# Designing a minibinder against a Pseudoalteromonas transglycosylase SLT domain-containing protein

Target sequence: MKMLIHILLLKLSFSSVANDQVLKFVEDNCSTNSVDTLLVVKIITHESKAYYKGKPQPWPWTLNVNGKGYWFDSYQEALIKANSALKNKVSKLGIGLGQIEWKFHKHRFDGGLAQALKPKENIKVVCSILNEGRKAGIENSFELAAYYHRPIRDQIAFDYAEKVFK

Starting binder sequence: MSEEERRRRFRRLKRRFRRRLRRIEEIHDELDEDDEDSRHLRRMIRHAARFIENMGEDSDDEEDDEFIASAFINYNLNLLERIRRRRRRR

The two are predicted to dock like this:
């Protein structure tokens, strides 16, 4: 009895704080109220997913370099790798929580890769891209997820959206 | 918010994260496991502890630091739950 109650209280404490923090962080840093914060959480969880043989979760220091995923334990390690990839002129470089494709979105980051790897700055751009989809007339969250992946409405975009909502 | 209020709030935040990480470690220690998953969890607890200790008043973005500390706690909790689930199955 006592051990079971103790375990339950620990689970409730950990889960409640962690979940609230991610949602609150997105709410505080997504500057428009036209984008569903739950959708943003689903996108960054799918895009940056860090796990060890388990449940995916958002991770701030995730990179994709030419289709290969990297998960770092520190900002500096991620920044060093991203700078190296840029110096080597790789064709695909996805940055951080939103896996923001550098080639298409670097203009959104006046402070360069160092800015893009900051969780707050990365989330602001995720929200901005989704808001552009909203302004383009896309209203439902599934189609916004598809838009985030690519603006062309095709099966590739829809397959991505299915994964975000799975 | 005054600088003193900000520093006090931030110290309370660090204490909260340290307590949660310590609880994860204590639960894991009670399991007395030493397989690859457990060695990985111990490494990630050390990484989390280093980050939390270095969450400084010198940080330009307390919100980022709080998010990152939460991500470490979540990662370690999920790994702990995986280890506990496997142990119960045996």
């Amino acid at each position: 009895m006592k051990m079971l109650i103790h375990i339950l209280l620990l689970k409730l404490s950990f889960s409640s704080v962690a979940n609230d923090q991610v949602l609150k962080f997105v709410e505080d840093n997504c500057s428009t109220n036209s984008v569903d914060t739950l959708l943003v959480v689903k996108i960054i969880t799918h895009e940056s997913k860090a796990y060890y043989k388990g449940k995916p979760q958002p991770w701030p220091w995730t990179l994709n370099v030419n289709g290969k995923g990297y998960w770092f334990d520190s900002y500096q390690e991620a920044l060093i790798k991203a700078n190296s990839a840029l110096k080597n002129k790789v064709s695909k470089l996805g940055i951080g929580l939103g896996q923001i494709e550098w080639k298409f979105h670097k203009h959104r980051f006046d402070g360069g890769l160092a800015q893009a790897l900051k969780p707050k700055e990365n989330i602001k751009v995720v929200c901005s891209i989704l808001n552009e989809g909203r302004k383009a007339g896309i209203e439902n969250s599934f189609e916004l997820a598809a838009y985030y992946h690519r603006p062309i409405r095709d099966q590739i975009a829809f397959d991505y959206a299915e994964k975000v909502f799975k | 918010m005054s600088e003193e209020e900000r520093r006090r709030r931030f110290r309370r935040l660090k204490r909260r994260f340290r307590r949660r990480l310590r609880r994860i470690e204590e639960i894991h220690d009670e399991l007395d496991e030493d397989d690859e998953d457990s060695r990985h969890l111990r490494r990630m607890i050390r990484h989390a502890a280093r980050f939390i200790e270095n969450m400084g008043e010198d940080s330009d973005d307390e919100e980022d630091d709080e998010f990152i500390a939460s991500a470490f706690i979540n990662y370690n909790l999920n790994l702990l739950e995986r280890i506990r689930r496997r142990r119960r199955r045996r």

All structures and binding effects here are model predictions, not experimental findings.

## Round 1: D61R and R82I

Q: How do D61R and R82I alter the way the binder recognises the target?

A: Predicted recognition is essentially unchanged, so the starting design remains the parent sequence. Binder loop position 61 makes no lasting contact with either side chain. In helix 3, I82 removes a positive charge beside target K53 and lies against target Y52 and K53, but binder E66 loses its hydrogen bond to target Q21. Gains and losses may cancel.

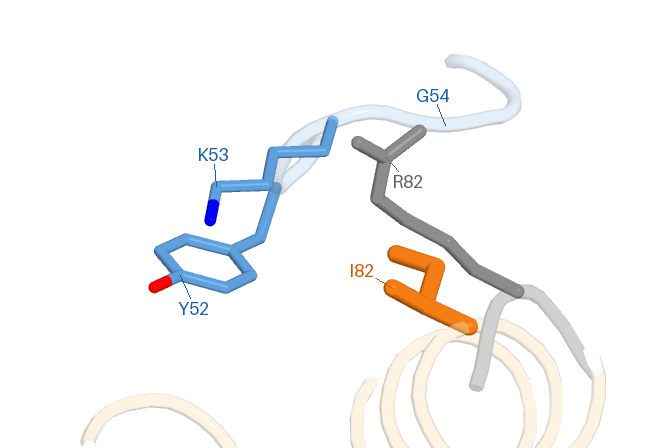
R82I beside target Y52, K53 and G54, with the old side chain gray, the new one orange and target residues blue. In every panel, a dashed line is a polar contact in that particular model; some don't hold up in repeat predictions, and the text doesn't count them.

## Round 2: M44K and R82Y

Q: Are M44K and R82Y expected to be affinity-enhancing or affinity-reducing?

A: Expected to be enhancing, and both enter the parent sequence. Binder M44, in helix 2, only grazes target D73, whereas K44 forms a salt bridge with it. Binder Y82 rests against target K53 without arginine's like charge, and binder N78 gains a hydrogen bond to the backbone of target K55. Better charge matching may help, though neither substitution is tested alone.

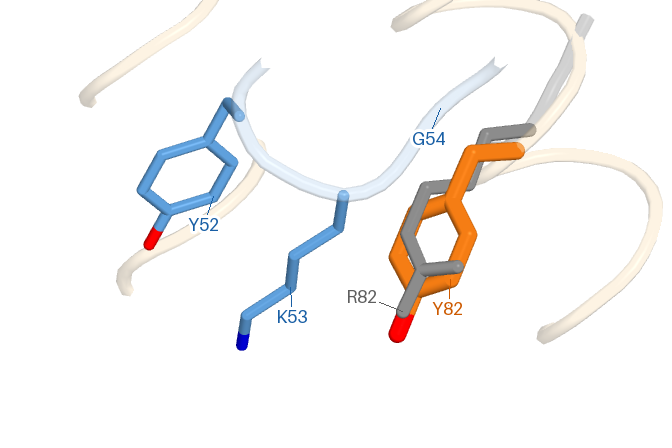
R82Y with target Y52, K53 and G54.

## Round 3: E63I and F67Q

Q: What verdict would you give E63I and F67Q for binding the target?

A: Strongly unfavourable; predicted binding falls sharply, and the model cannot place the binder reliably. In the parent sequence, helix 3 sets F67 among target V22, F25, P60, L97 and P119, while E63 pairs with target K120. Polar glutamine probably suits that hydrophobic patch poorly, and isoleucine cannot form a salt bridge. Either could be responsible.

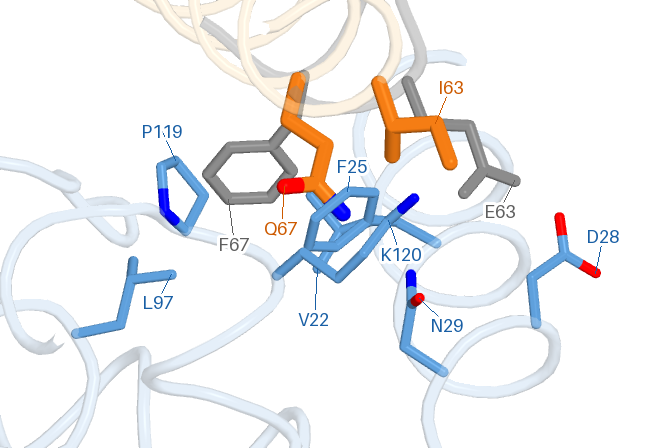
F67Q and E63I laid onto the parent's pose, near target V22, F25, L97, P119 and K120.

## Round 4: K44M and E63D

Q: How do K44M and E63D change recognition of the target?

A: Recognition is predicted to stay about level, and the parent sequence stands. Binder M44 gives up the salt bridge to target D73, which suggests that bridge is dispensable here. The shorter binder D63 still pairs with target K120. It loses packing against target F25 and K120, but also avoids the negative charge of target D28.

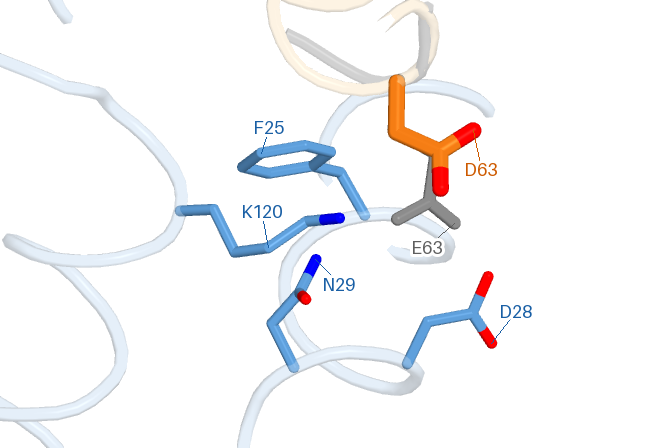
E63D with target F25, D28, N29 and K120.

## Round 5: H40Y and I68L

Q: Should H40Y and I68L enhance or reduce affinity?

A: They are expected to reduce it, so neither is kept. Binder Y40, in helix 2, leans on target Y52 as histidine does. Binder L68, in helix 3, retains isoleucine's contacts with target W61 and P119 and adds P60. These contacts do not explain the decline.

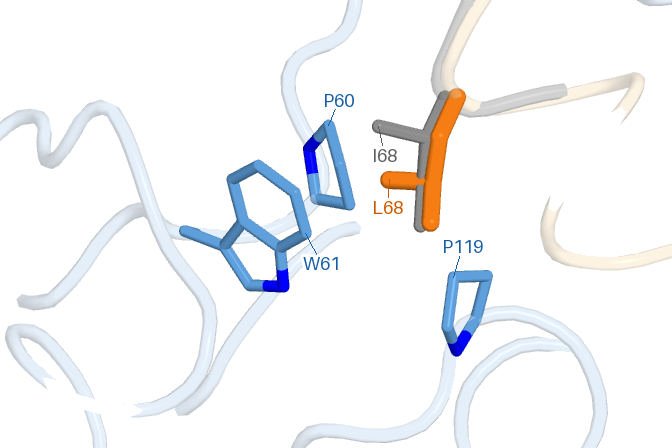
I68L with target P60, W61 and P119.

## Round 6: D64I and F72W

Q: What is your verdict on D64I and F72W?

A: Strongly unfavourable; modelled binding drops a long way, and both are discarded. In helix 3, I64 touches target P119 and K120 but cannot make aspartate's hydrogen bond to the K120 backbone. Binder F72 spans target W59 and W61, whereas the bulkier W72 reaches only W59. The binder shifts, also separating its F51 from target W61 and its I68 from target P119. The lost bond, the extra bulk or both may be to blame.

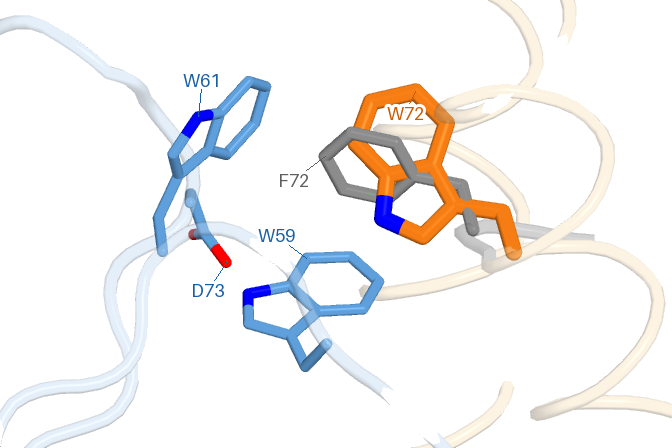
F72W with target W59, W61 and D73.

## Round 7: D37S and N78D

Q: What do D37S and N78D do to recognition?

A: Predicted recognition worsens greatly, and the parent sequence stays. Binder D37, in helix 2, hydrogen-bonds to target Y52 and forms a salt bridge with K53; serine does neither. In helix 3, D78 keeps asparagine's bond to the target K55 backbone but loses the one to target Q57. The binder moves, and its H40 leaves target Y52. Together, these polar contacts probably help position it against this target loop.

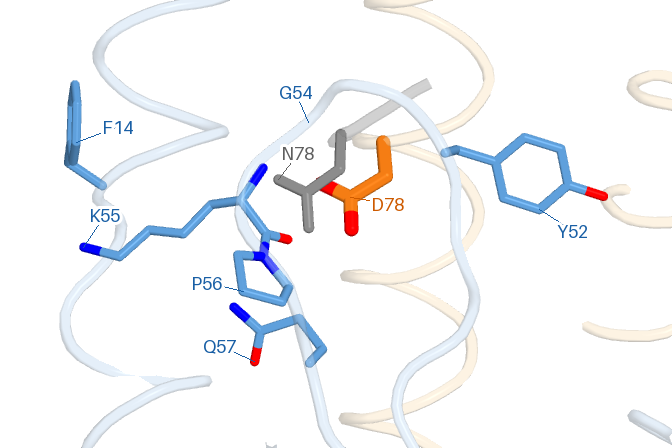
N78D with target Y52, G54, K55, P56 and Q57.

## Round 8: E30V and D64L

Q: Would you expect E30V and D64L to raise or lower affinity?

A: They are expected to lower it greatly, leaving no trustworthy binding pose, and are dropped. Binder E30, in helix 1, only brushes target H6, while binder D64 bonds to the target K120 backbone. A second hydrophobic replacement at 64 accompanying a large loss suggests that this bond matters, although both come with another substitution.

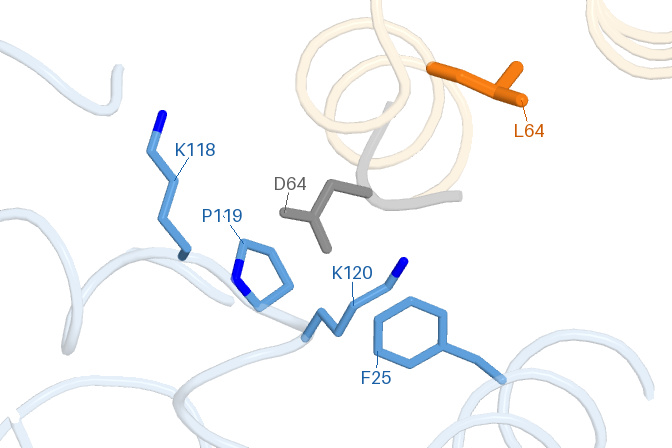
D64L laid onto the parent's pose, near target F25, K118, P119 and K120.

## Round 9: H47S and I68L

Q: How would you judge H47S and I68L for binding?

A: Neutral; predicted binding is flat, and the parent sequence is retained. Binder S47, in helix 2, preserves histidine's hydrogen bond and packing with target D73, which binder F72 now also touches. Binder L68 again adds target P60 to its contacts, so leucine can be tolerated here, without evident benefit.

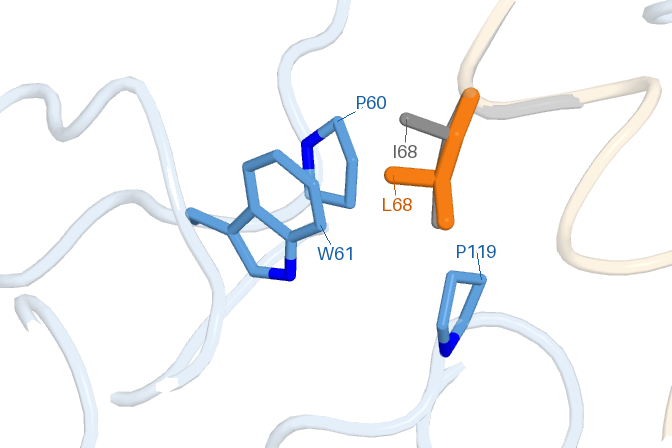
I68L with target P60, W61 and P119.

## Round 10: R23E and H40Y

Q: How do R23E and H40Y affect recognition?

A: Predicted recognition hardly changes, and neither is adopted. Binder position 23, in helix 1, trades a glancing contact with target H6 for one with L9, which may be why reversing its charge matters little. Binder Y40 keeps the contact with target Y52. Both substitutions from round 5 thus appear acceptable with other partners.

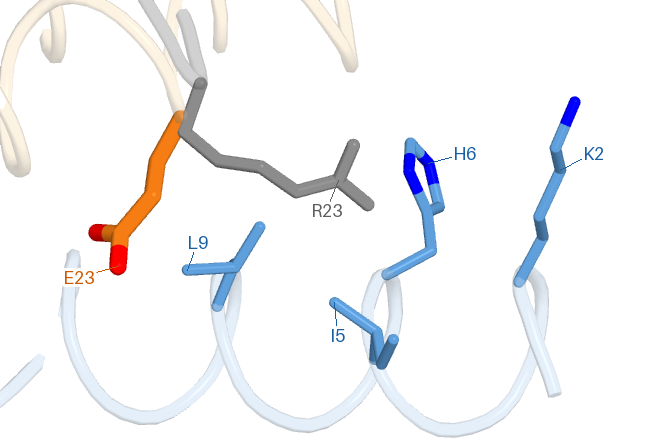
R23E with target K2, I5, H6 and L9.

## Round 11: L77H and L79N

Q: Are L77H and L79N likely to enhance or reduce affinity?

A: They are expected to enhance it, and both join the parent sequence. In helix 3, L77 lies against target F14 and L79 against target Y52. H77 has no stable contact, and N79 only skims target Y52, K53 and G54. Elsewhere, binder R16 meets target V17, binder H47 switches its hydrogen bond to the target D73 backbone, and binder S70 exchanges a bond to target Q21 for packing on A18. The gain may come from this resettling, since the new side chains' own contacts do not explain it.

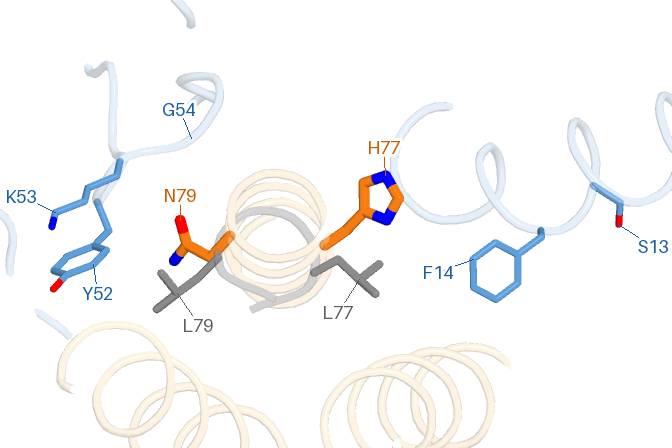
L79N and L77H with target S13, F14, Y52, K53 and G54.

## Round 12: D29E and D65E

Q: What verdict do D29E and D65E earn?

A: Strongly unfavourable; predicted binding plunges, no dependable pose emerges, and the parent sequence stands. Neither binder D29 in helix 1 nor D65 in helix 3 has a persistent target contact, and each substitution adds just one methylene group. The contacts offer no explanation.

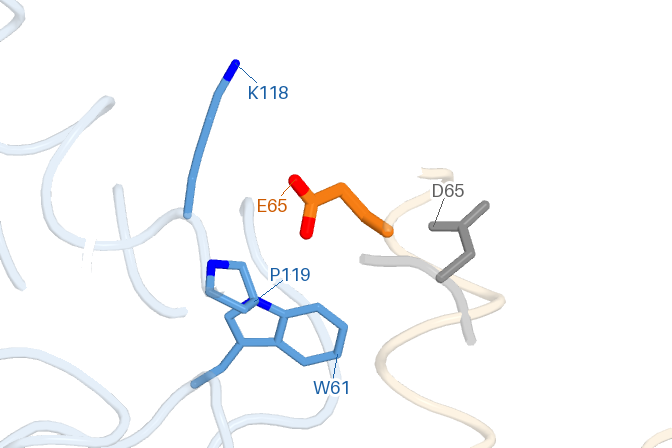
D65E with target W61, K118 and P119.

## Round 13: H47N and A71S

Q: How do H47N and A71S alter recognition?

A: Predicted recognition is far worse, with the binder's placement uncertain, so both are set aside. In the parent sequence, H47 bonds to the target D73 backbone, and A71 in helix 3 sits against target W59. Serine's hydroxyl may fit poorly against that ring. An earlier parent tolerates S47, but this does not clear asparagine.

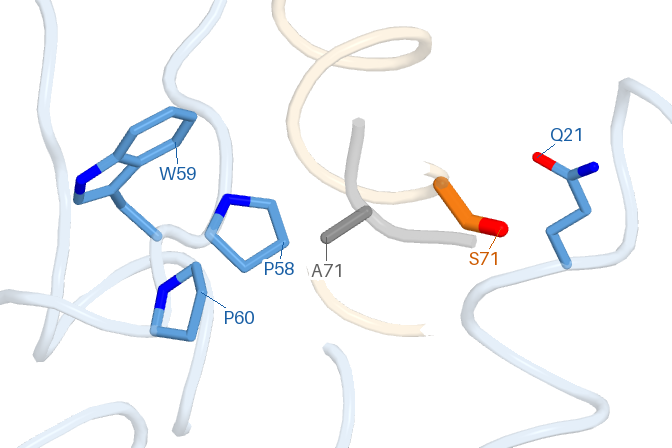
A71S with target Q21, P58, W59 and P60.

## Round 14: S70L and H77S

Q: Do you expect S70L and H77S to strengthen or weaken binding?

A: They are expected to weaken it greatly; no convincing pose is found, and neither is kept. Binder S70, in helix 3, sits against target A18, where leucine may be too large. Binder H77 has no regular contact to lose, though serine could make its helix less stable.

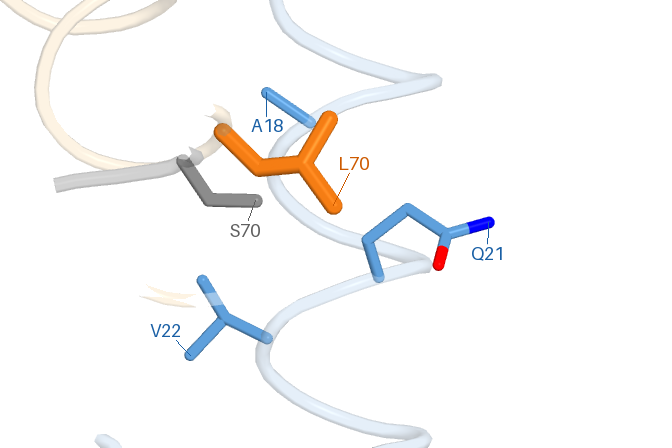
S70L with target A18, Q21 and V22.

## Round 15: R23Y and E36I

Q: What verdict would you give R23Y and E36I?

A: Strongly unfavourable; predicted binding falls steeply, the pose is unresolved, and the parent sequence remains. Binder R23 now rests on target F14, while E36 in helix 2 only grazes target Y52. A rigid ring at 23 or a β-branched side chain at 36 might disturb the fit, but the contacts do not single out a cause.

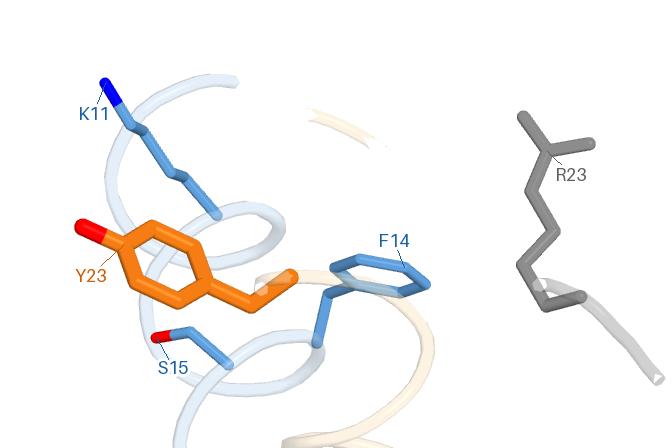
R23Y laid onto the parent's pose, near target K11, F14 and S15.

## The best design overall

The round 11 design, carrying M44K, L77H, L79N and R82Y, is predicted to bind better than the start, with a confidently modelled interface.

Final binder sequence: MSEEERRRRFRRLKRRFRRRLRRIEEIHDELDEDDEDSRHLRRKIRHAARFIENMGEDSDDEEDDEFIASAFINYNHNNLEYIRRRRRRR

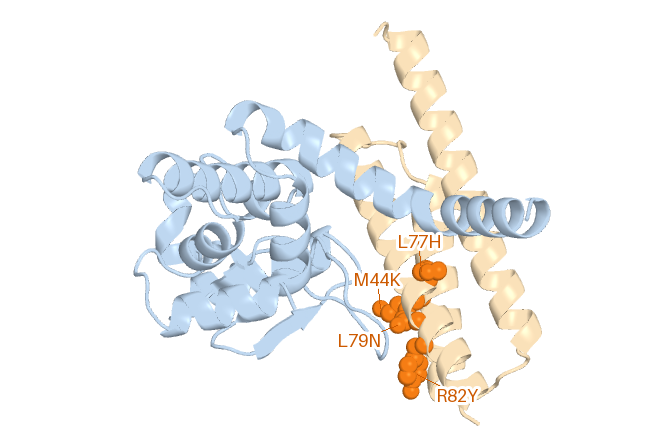
The final complex, with the target pale blue, the binder pale orange and side chains that differ from the start as orange spheres.

## What this target wants from a binder

The predictions favour a hydrophobic face on binder helix 3: F67 in the patch around target V22, F25 and L97, I68 against target W61 and P119, and F72 across target W59 and W61. Small side chains at binder 70 and 71 appear to suit target A18 and W59.

Around that face, they favour an acid at binder 63 and aspartate at 64 for target K120, binder D37 for target Y52 and K53, and binder N78 for target K55 and Q57. Facing target D73, a hydrogen-bonding H47 suits the binder, while its K44 salt bridge seems optional. The best design also has uncharged Y82 beside target K53 and polar residues at binder 77 and 79.

The predictions argue against polar residues at binder 67 or 71, hydrophobic ones at 64, extra bulk at 70 or 72, and losing the bonds made by 37 and 78. Because substitutions come in pairs, each preference is an inference, and even conservative changes at positions without steady contacts can accompany a large predicted loss.